The binder covers a mostly helical face of 50S ribosomal protein L22 from Candidatus Phycorickettsia trachydisci. Leucine, methionine and phenylalanine side chains form a greasy patch there, bordered by loops and by positively charged arginines and lysines. The binder is a nanobody, numbered sequentially along its chain rather than by an antibody scheme.

Target sequence: MTMDQELVRASSRMIKTTTRKLGLMATTIRGMKVAEAEKFLSFSPRQNLALQVKKCLSSAIANAQNNFGLDIDTLFVQTVSVGKGAAFKRFVARGRGKAASITRNFSNLYITLGKKE

Starting nanobody: QVQLQESGGGLVQPGGSLRLSCAASGRISDDNAMSWFRQAPGKEREFVAVALWIFGHTFYADSVQGRFTVSRDDAKNTVYLQMNSLKPEDTAVYYCAIKEVPYPYGPTDYWGQGTQVTVSA

Backbone model:
């Protein structure tokens, strides 16, 4: 990737969710103008999940504006990818005096912005 | 793996209505986001509408809000775009797409071949 790609990109790490859930929300905005994507995320019925995506998108927008002075109205969501982050095991009590492990999954989100026209 | 085929395009007068269909050859589940994009001559492809069925969430571009509606028929494995109060600026090739969760199989969009919509007197 070129330096320009890195400067119009943002990531969020350690989001407490599975990659499937985050991926469904995040990939929906690919191809939208950033204003449309923000509006979509603001009206989502899954408010906590959408907020995590919106924070990452806002960071990418800020990077584009602050580092290159790009006009928000020309920006669109070019790529979205989601990766597996940390996983932690946790032990919980179960019936009959047994303990069982459960896995807490974390995911990472990566957004890049493109410029239309 | 899903293959998509749009249909229902055509020539219509301003103020008219048209319903586009997007038939899928593979299973469409609630886990997919279904999107509509369009591309007018000489312009870049632009977002029109999306449905994220599992979250009960639909969303439309400002230019079509209130005029277009996305729906589906699970028995026919088909998604529809109802377009009302059509304007000449709605003239474009319309594409449907399925957006899949990229993990573990990587990011994948499946696109149809497009259907032409022309709005003119």
């Amino acid at each position: 990737m070129t330096m320009d790609q890195e400067l119009v990109r943002a990531s969020s790490r350690m989001i407490k969710t599975t990659t499937r859930k985050l991926g469904l929300m995040a990939t929906t905005i690919r191809g939208m103008k950033v204003a449309e994507a923000e509006k979509f995320l603001s009206f989502s019925p899954r408010q906590n999940l959408a907020l995590q995506v919106k924070k990452c998108l806002s960071s990418a927008i800020a990077n584009a504006q602050n580092n290159f002075g790009l006009d928000i109205d020309t920006l669109f969501v070019q790529t979205v990818s989601v990766g597996k982050g940390a996983a932690f095991k946790r032990f919980v009590a179960r019936g009959r005096g047994k303990a069982a492990s459960i896995t807490r999954n974390f995911s990472n989100l990566y957004i890049t912005l493109g410029k239309k026209e | 793996q899903v293959q998509l085929q749009e249909s229902g395009g055509g020539l219509v007068q301003p103020g008219g209505s048209l319903r586009l269909s997007c038939a899928a050859s593979g299973r469409i589940s609630d886990d997919n986001a279904m999107s509509w994009f369009r591309q007018a001559p000489g312009k870049e492809r632009e977002f029109v509408a999306v449905a994220l069925w599992i979250f009960g969430h639909t969303f439309y571009a400002d230019s079509v809000q209130g005029r277009f509606t996305v729906s589906r028929d699970d028995a026919k494995n088909t998604v529809y775009l109802q377009m009302n109060s059509l304007k000449p600026e709605d003239t474009a090739v319309y594409y449907c797409a399925i957006k899949e969760v990229p993990y573990p199989y990587g990011p994948t969009d499946y696109w149809g071949q497009g259907t032409q919509v022309t709005v003119s007197a």

All structures and outcomes here are computed, not measured. Each design adds mutations to the current lead, initially the starting nanobody, and is compared with it. Mutations always refer to the binder.

The first design is K99N, in CDR3. The lysine rests against target T28 and hydrogen-bonds to the backbone of R30, close to that arginine's positive charge. Predicted binding is essentially unchanged, so the lysine stays. Asparagine touches target T27 instead, and relief from charge repulsion may offset the lost contacts.

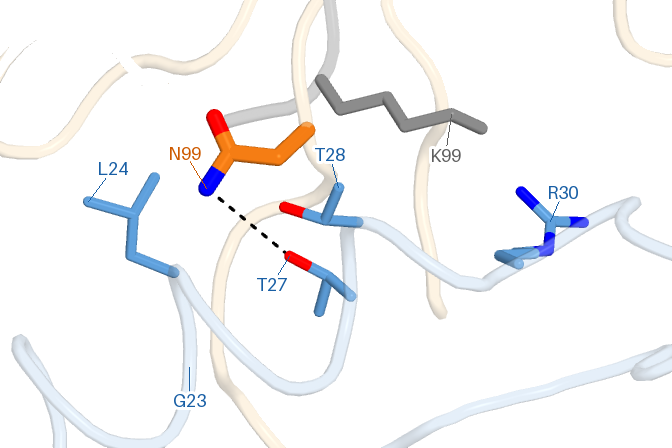
K99N near target T27, T28 and R30, with the old side chain gray, the new one orange and target residues blue. These views use one predicted model apiece and draw its polar contacts as dashes; the text counts only contacts that most of the models share.

L52I + K99G alters the same lysine along with a CDR2 leucine that touches target L24. The pair is predicted to destabilize the complex severely, and the model cannot place the binder with confidence. Glycine could loosen CDR3, but this design cannot separate the two mutations.

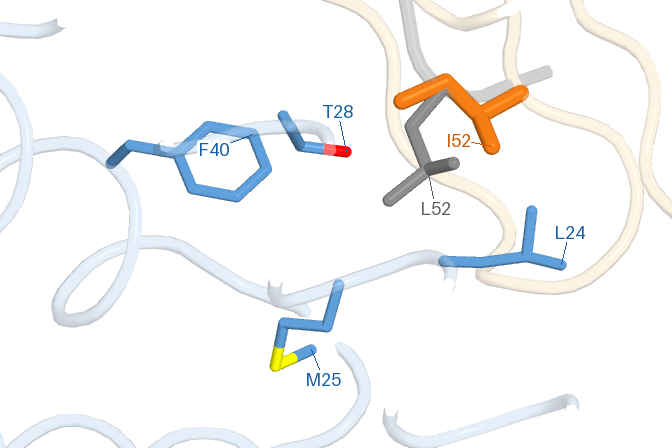
L52I beside target L24, M25, T28 and F40.

N32D + L52I pairs that isoleucine with a change in CDR1, where N32 only grazes target L24. Predicted binding holds steady, and the current lead is retained. D32 remains peripheral, while I52 reaches target L24, T28 and F40. Isoleucine appears tolerated, which points toward K99G as the trouble in the previous design.

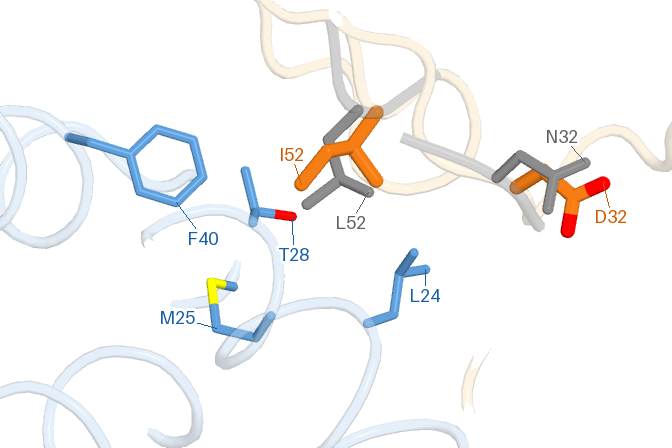
N32D + L52I with target L24, M25, T28 and F40.

In CDR3, P102L + D109S replaces a proline lying against target T27 and an aspartate salt-bridged to target R30. This is a poorer predicted binder, with no reliable pose. Losing the charge pair or the proline's rigidity could be responsible.

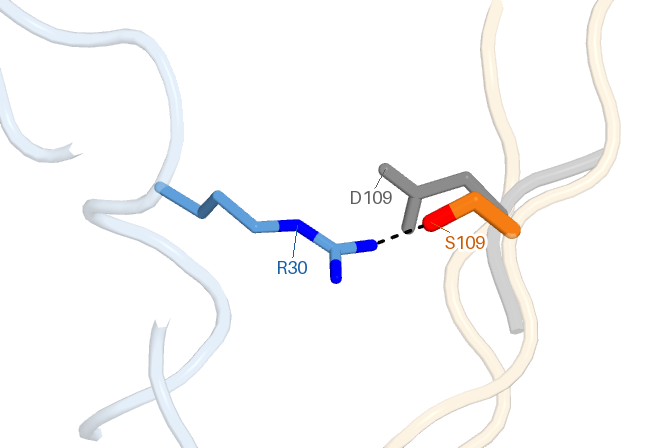
D109S next to target R30.

L52I + F55W changes the leucine on target L24 and a CDR2 phenylalanine nestled among target L24, M25, R46 and L49. The combination is predicted to strengthen binding and becomes the current lead. I52 again adds T28 and F40, while W55 keeps the phenylalanine's partners. The larger ring plausibly buries more of this greasy patch, though tryptophan is never tested alone.

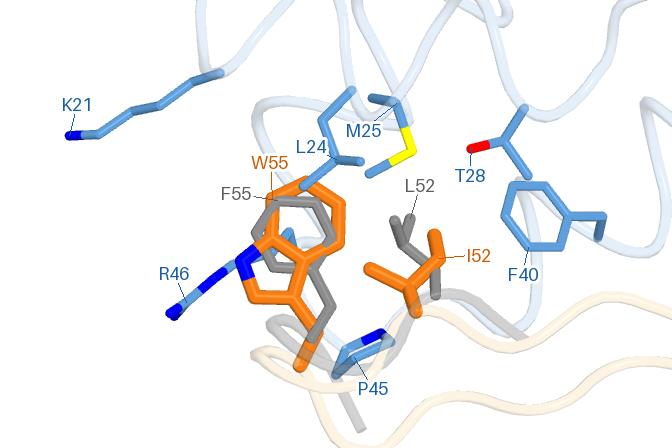
L52I + F55W among target L24, M25, T28, F40, P45 and R46.

Farther along CDR2, F59L replaces a ring that lies against target K39 and F40. Predicted binding weakens, so F59 stays. Leucine keeps both partners, and contacts even appear elsewhere, including binder V50 with target M32 and binder H57 with target F43. The contacts do not explain the loss, although a flat ring may fit here more closely than a branched chain.

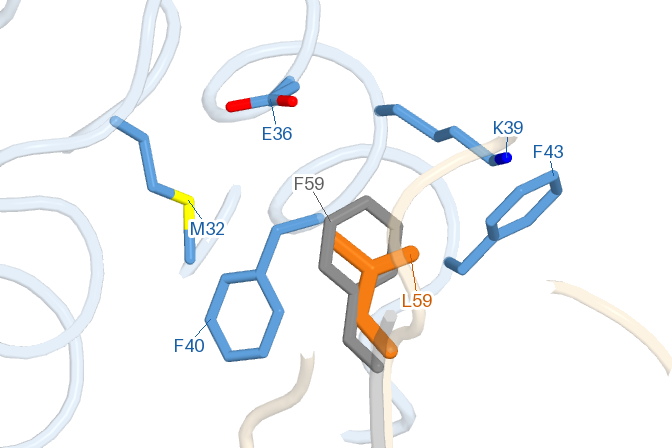
F59L near target M32, E36, K39, F40 and F43.

I52W puts a large aromatic where isoleucine touches target L24, T28 and F40. It is predicted to destabilize the complex and is dropped. Tryptophan trades L24 for M25 and hydrogen-bonds to T28, but binder W55 loses target L49 and binder H57 loses target S44. The extra bulk probably nudges its neighbors out of position.

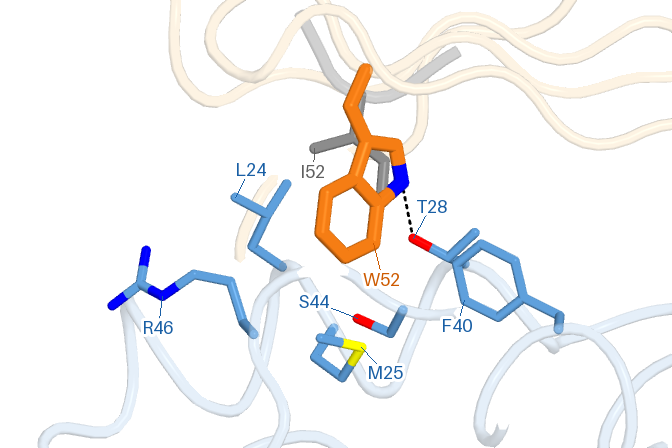
I52W among target L24, M25, T28, F40, S44 and R46.

D31H + F59G removes both a CDR1 salt bridge to target R20 and the ring against target K39 and F40. The result is a much poorer predicted binder whose placement is uncertain. Histidine lacks the negative charge and glycine offers no side chain, so either could contribute.

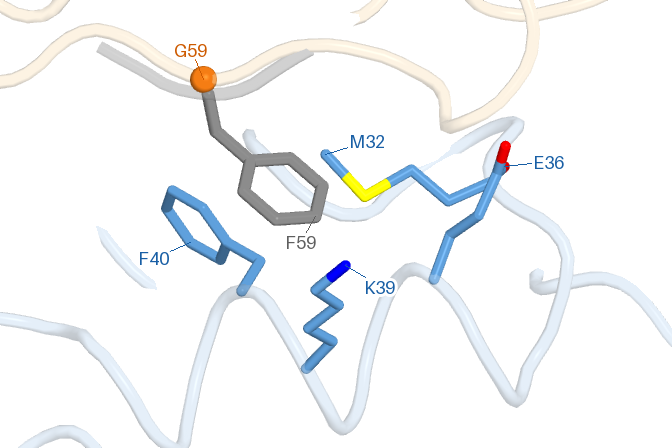
F59G laid onto the earlier design's pose, with target M32, E36, K39 and F40.

D109W changes only the aspartate paired with target R30. Predicted binding weakens sharply, and no convincing pose emerges. Together with the earlier serine design, this suggests that a small acidic residue suits the spot, though tryptophan's bulk may also matter.

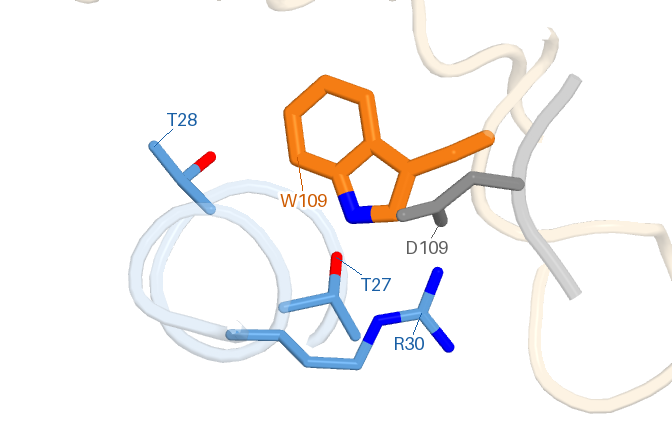
D109W near target T27, T28 and R30.

E100D + P107T alters two CDR3 residues: the glutamate has no consistent target contact, and the proline just brushes target R30 and V80. Together they are predicted to stabilize the complex, and both enter the current lead.

D100 only skims target R20, whereas T107 sits against T27 and hydrogen-bonds to R30 and the V80 backbone. Binder G106 gains a backbone-to-backbone hydrogen bond with target V82, binder D31 fits closer against R20, and binder P102 leaves T27. Threonine can form hydrogen bonds that proline cannot, a plausible source of the gain, but neither mutation is isolated.

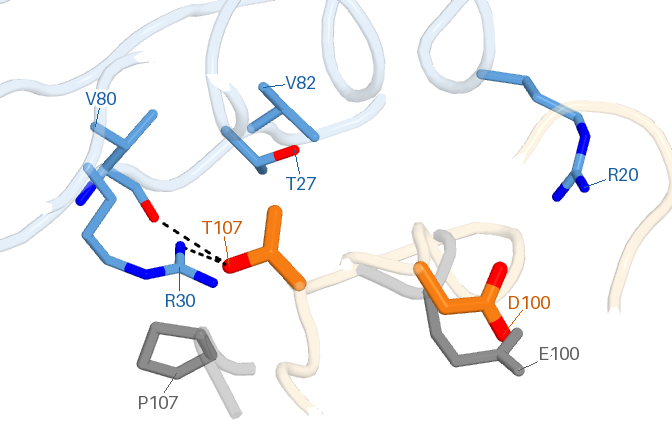
E100D + P107T with target R20, T27, R30, V80 and V82.

Back in CDR2, H57Y replaces a histidine touching target F40, S44 and P45. This is a better predicted binder and takes over as the current lead. Tyrosine keeps those partners, adds F43 and hydrogen-bonds to the F40 backbone. Its longer reach and hydroxyl seem to suit this junction of helix and loop, even though binder I52 loses target T28 and binder K99 loses target T27.

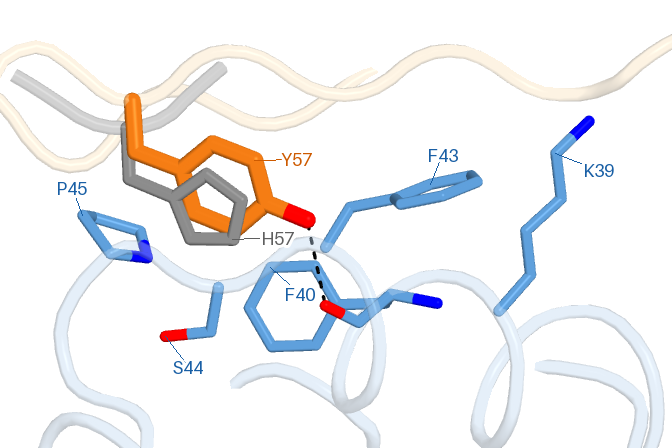
H57Y beside target K39, F40, F43, S44 and P45.

W55F + F59T restores phenylalanine where tryptophan meets target L24, M25, R46 and L49, and replaces the ring now contacting target E36, K39 and F40. The pair is predicted to weaken binding greatly, leaving the pose unresolved. Since F55 was workable at the start, the small, polar threonine is the likelier cause, though both may contribute.

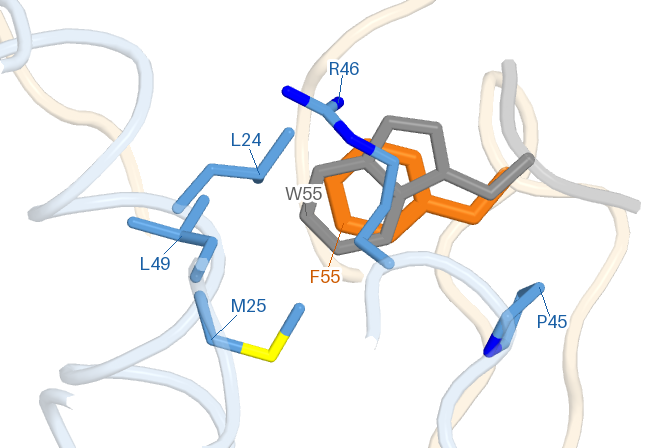
W55F near target L24, M25, P45, R46 and L49.

Y57L exchanges the tyrosine that spans target F40, F43, S44 and P45. The complex is predicted to be less stable, so tyrosine remains. Leucine keeps F40, F43 and P45 but loses S44 and the backbone hydrogen bond, while binder W55 slips off target L49. Hydrophobic contact alone seems unable to match a ring with a polar group.

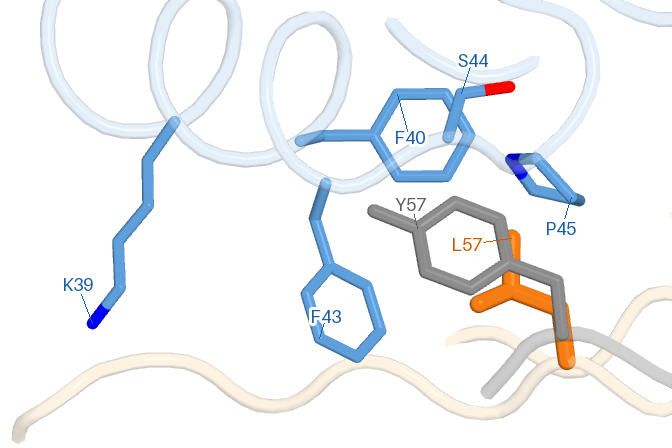
Y57L beside target K39, F40, F43, S44 and P45.

D31Q + W55N puts neutral amides in place of the aspartate paired with target R20 and the tryptophan on target L24, M25, R46 and L49. Predicted binding falls steeply, and the model settles on no trustworthy arrangement. A salt bridge and a large hydrophobic surface vanish together, so their shares are unknown.

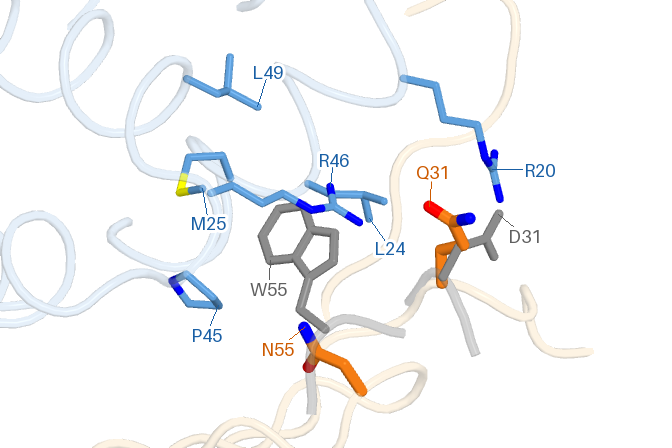
D31Q + W55N with target R20, L24, M25, P45, R46 and L49.

F59R introduces a positive charge where phenylalanine contacts target E36, K39 and F40. It is predicted to destabilize the complex heavily, with no dependable pose. Arginine might in principle pair with E36, but it would also sit near K39 and probably covers F40 poorly.

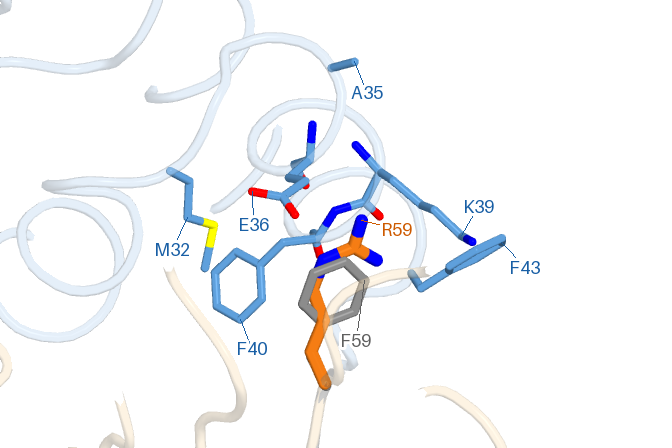
F59R laid onto the earlier design's pose, near target M32, E36, K39, F40 and F43.

F59L + V101P replaces that same ring and a CDR3 valine touching target R20 and G23. This design is a far poorer predicted binder, and its position on the target is unclear. F59L alone cost less in an earlier lead, so proline may add to the damage by constraining the loop.

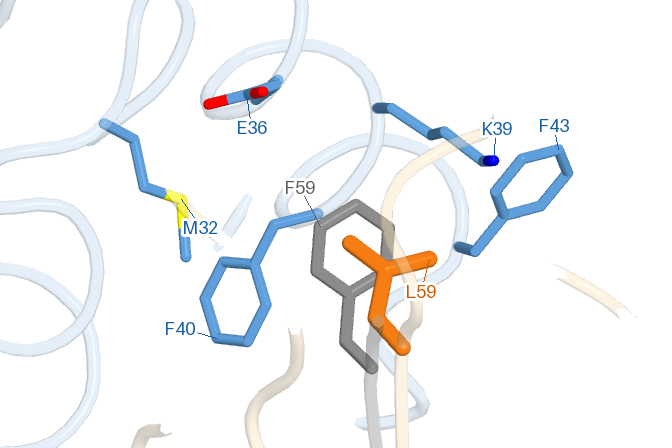
F59L with target M32, E36, K39, F40 and F43.

The best design overall carries L52I + F55W + H57Y + E100D + P107T. It is a much better predicted binder than the starting nanobody, although its modelled interface is only moderately confident.

Final nanobody: QVQLQESGGGLVQPGGSLRLSCAASGRISDDNAMSWFRQAPGKEREFVAVAIWIWGYTFYADSVQGRFTVSRDDAKNTVYLQMNSLKPEDTAVYYCAIKDVPYPYGTTDYWGQGTQVTVSA

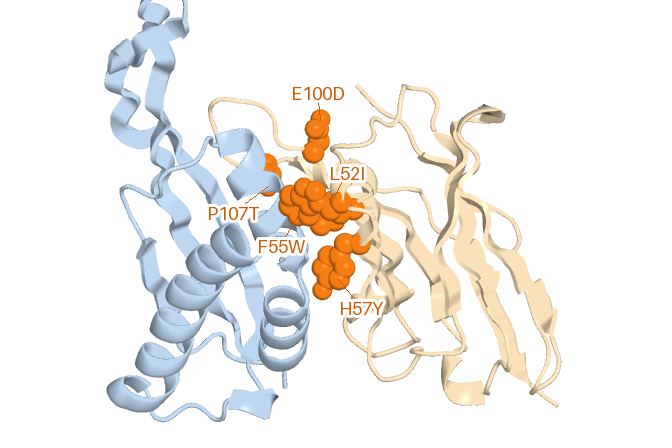
The final complex, with the target pale blue, the binder pale orange and side chains that differ from the start as orange spheres.

On this target, the predictions favor an aromatic CDR2 spread over the greasy patch. That means tryptophan at binder position 55 against target L24, M25 and L49, tyrosine at 57 reaching F43 and the F40 backbone, and phenylalanine at 59 against K39 and F40. Every design that replaces F59 fares worse. Position 52 prefers a medium aliphatic side chain such as isoleucine to tryptophan.

Around the patch, the predictions favor acidic and hydrogen-bonding partners for the target's arginines: binder D109 and T107 at R30 and, less certainly, binder D31 at R20. The framework adds untested contacts, with binder F37 at target G31, F47 at M32, D62 at K39 and R45 at K116. The changes to avoid are extra bulk at 52, loss of the rings at 55, 57 and 59, and removal of the aspartates facing the arginines. Glycine at 99 and proline at 101 also look risky, though each appears only alongside another mutation.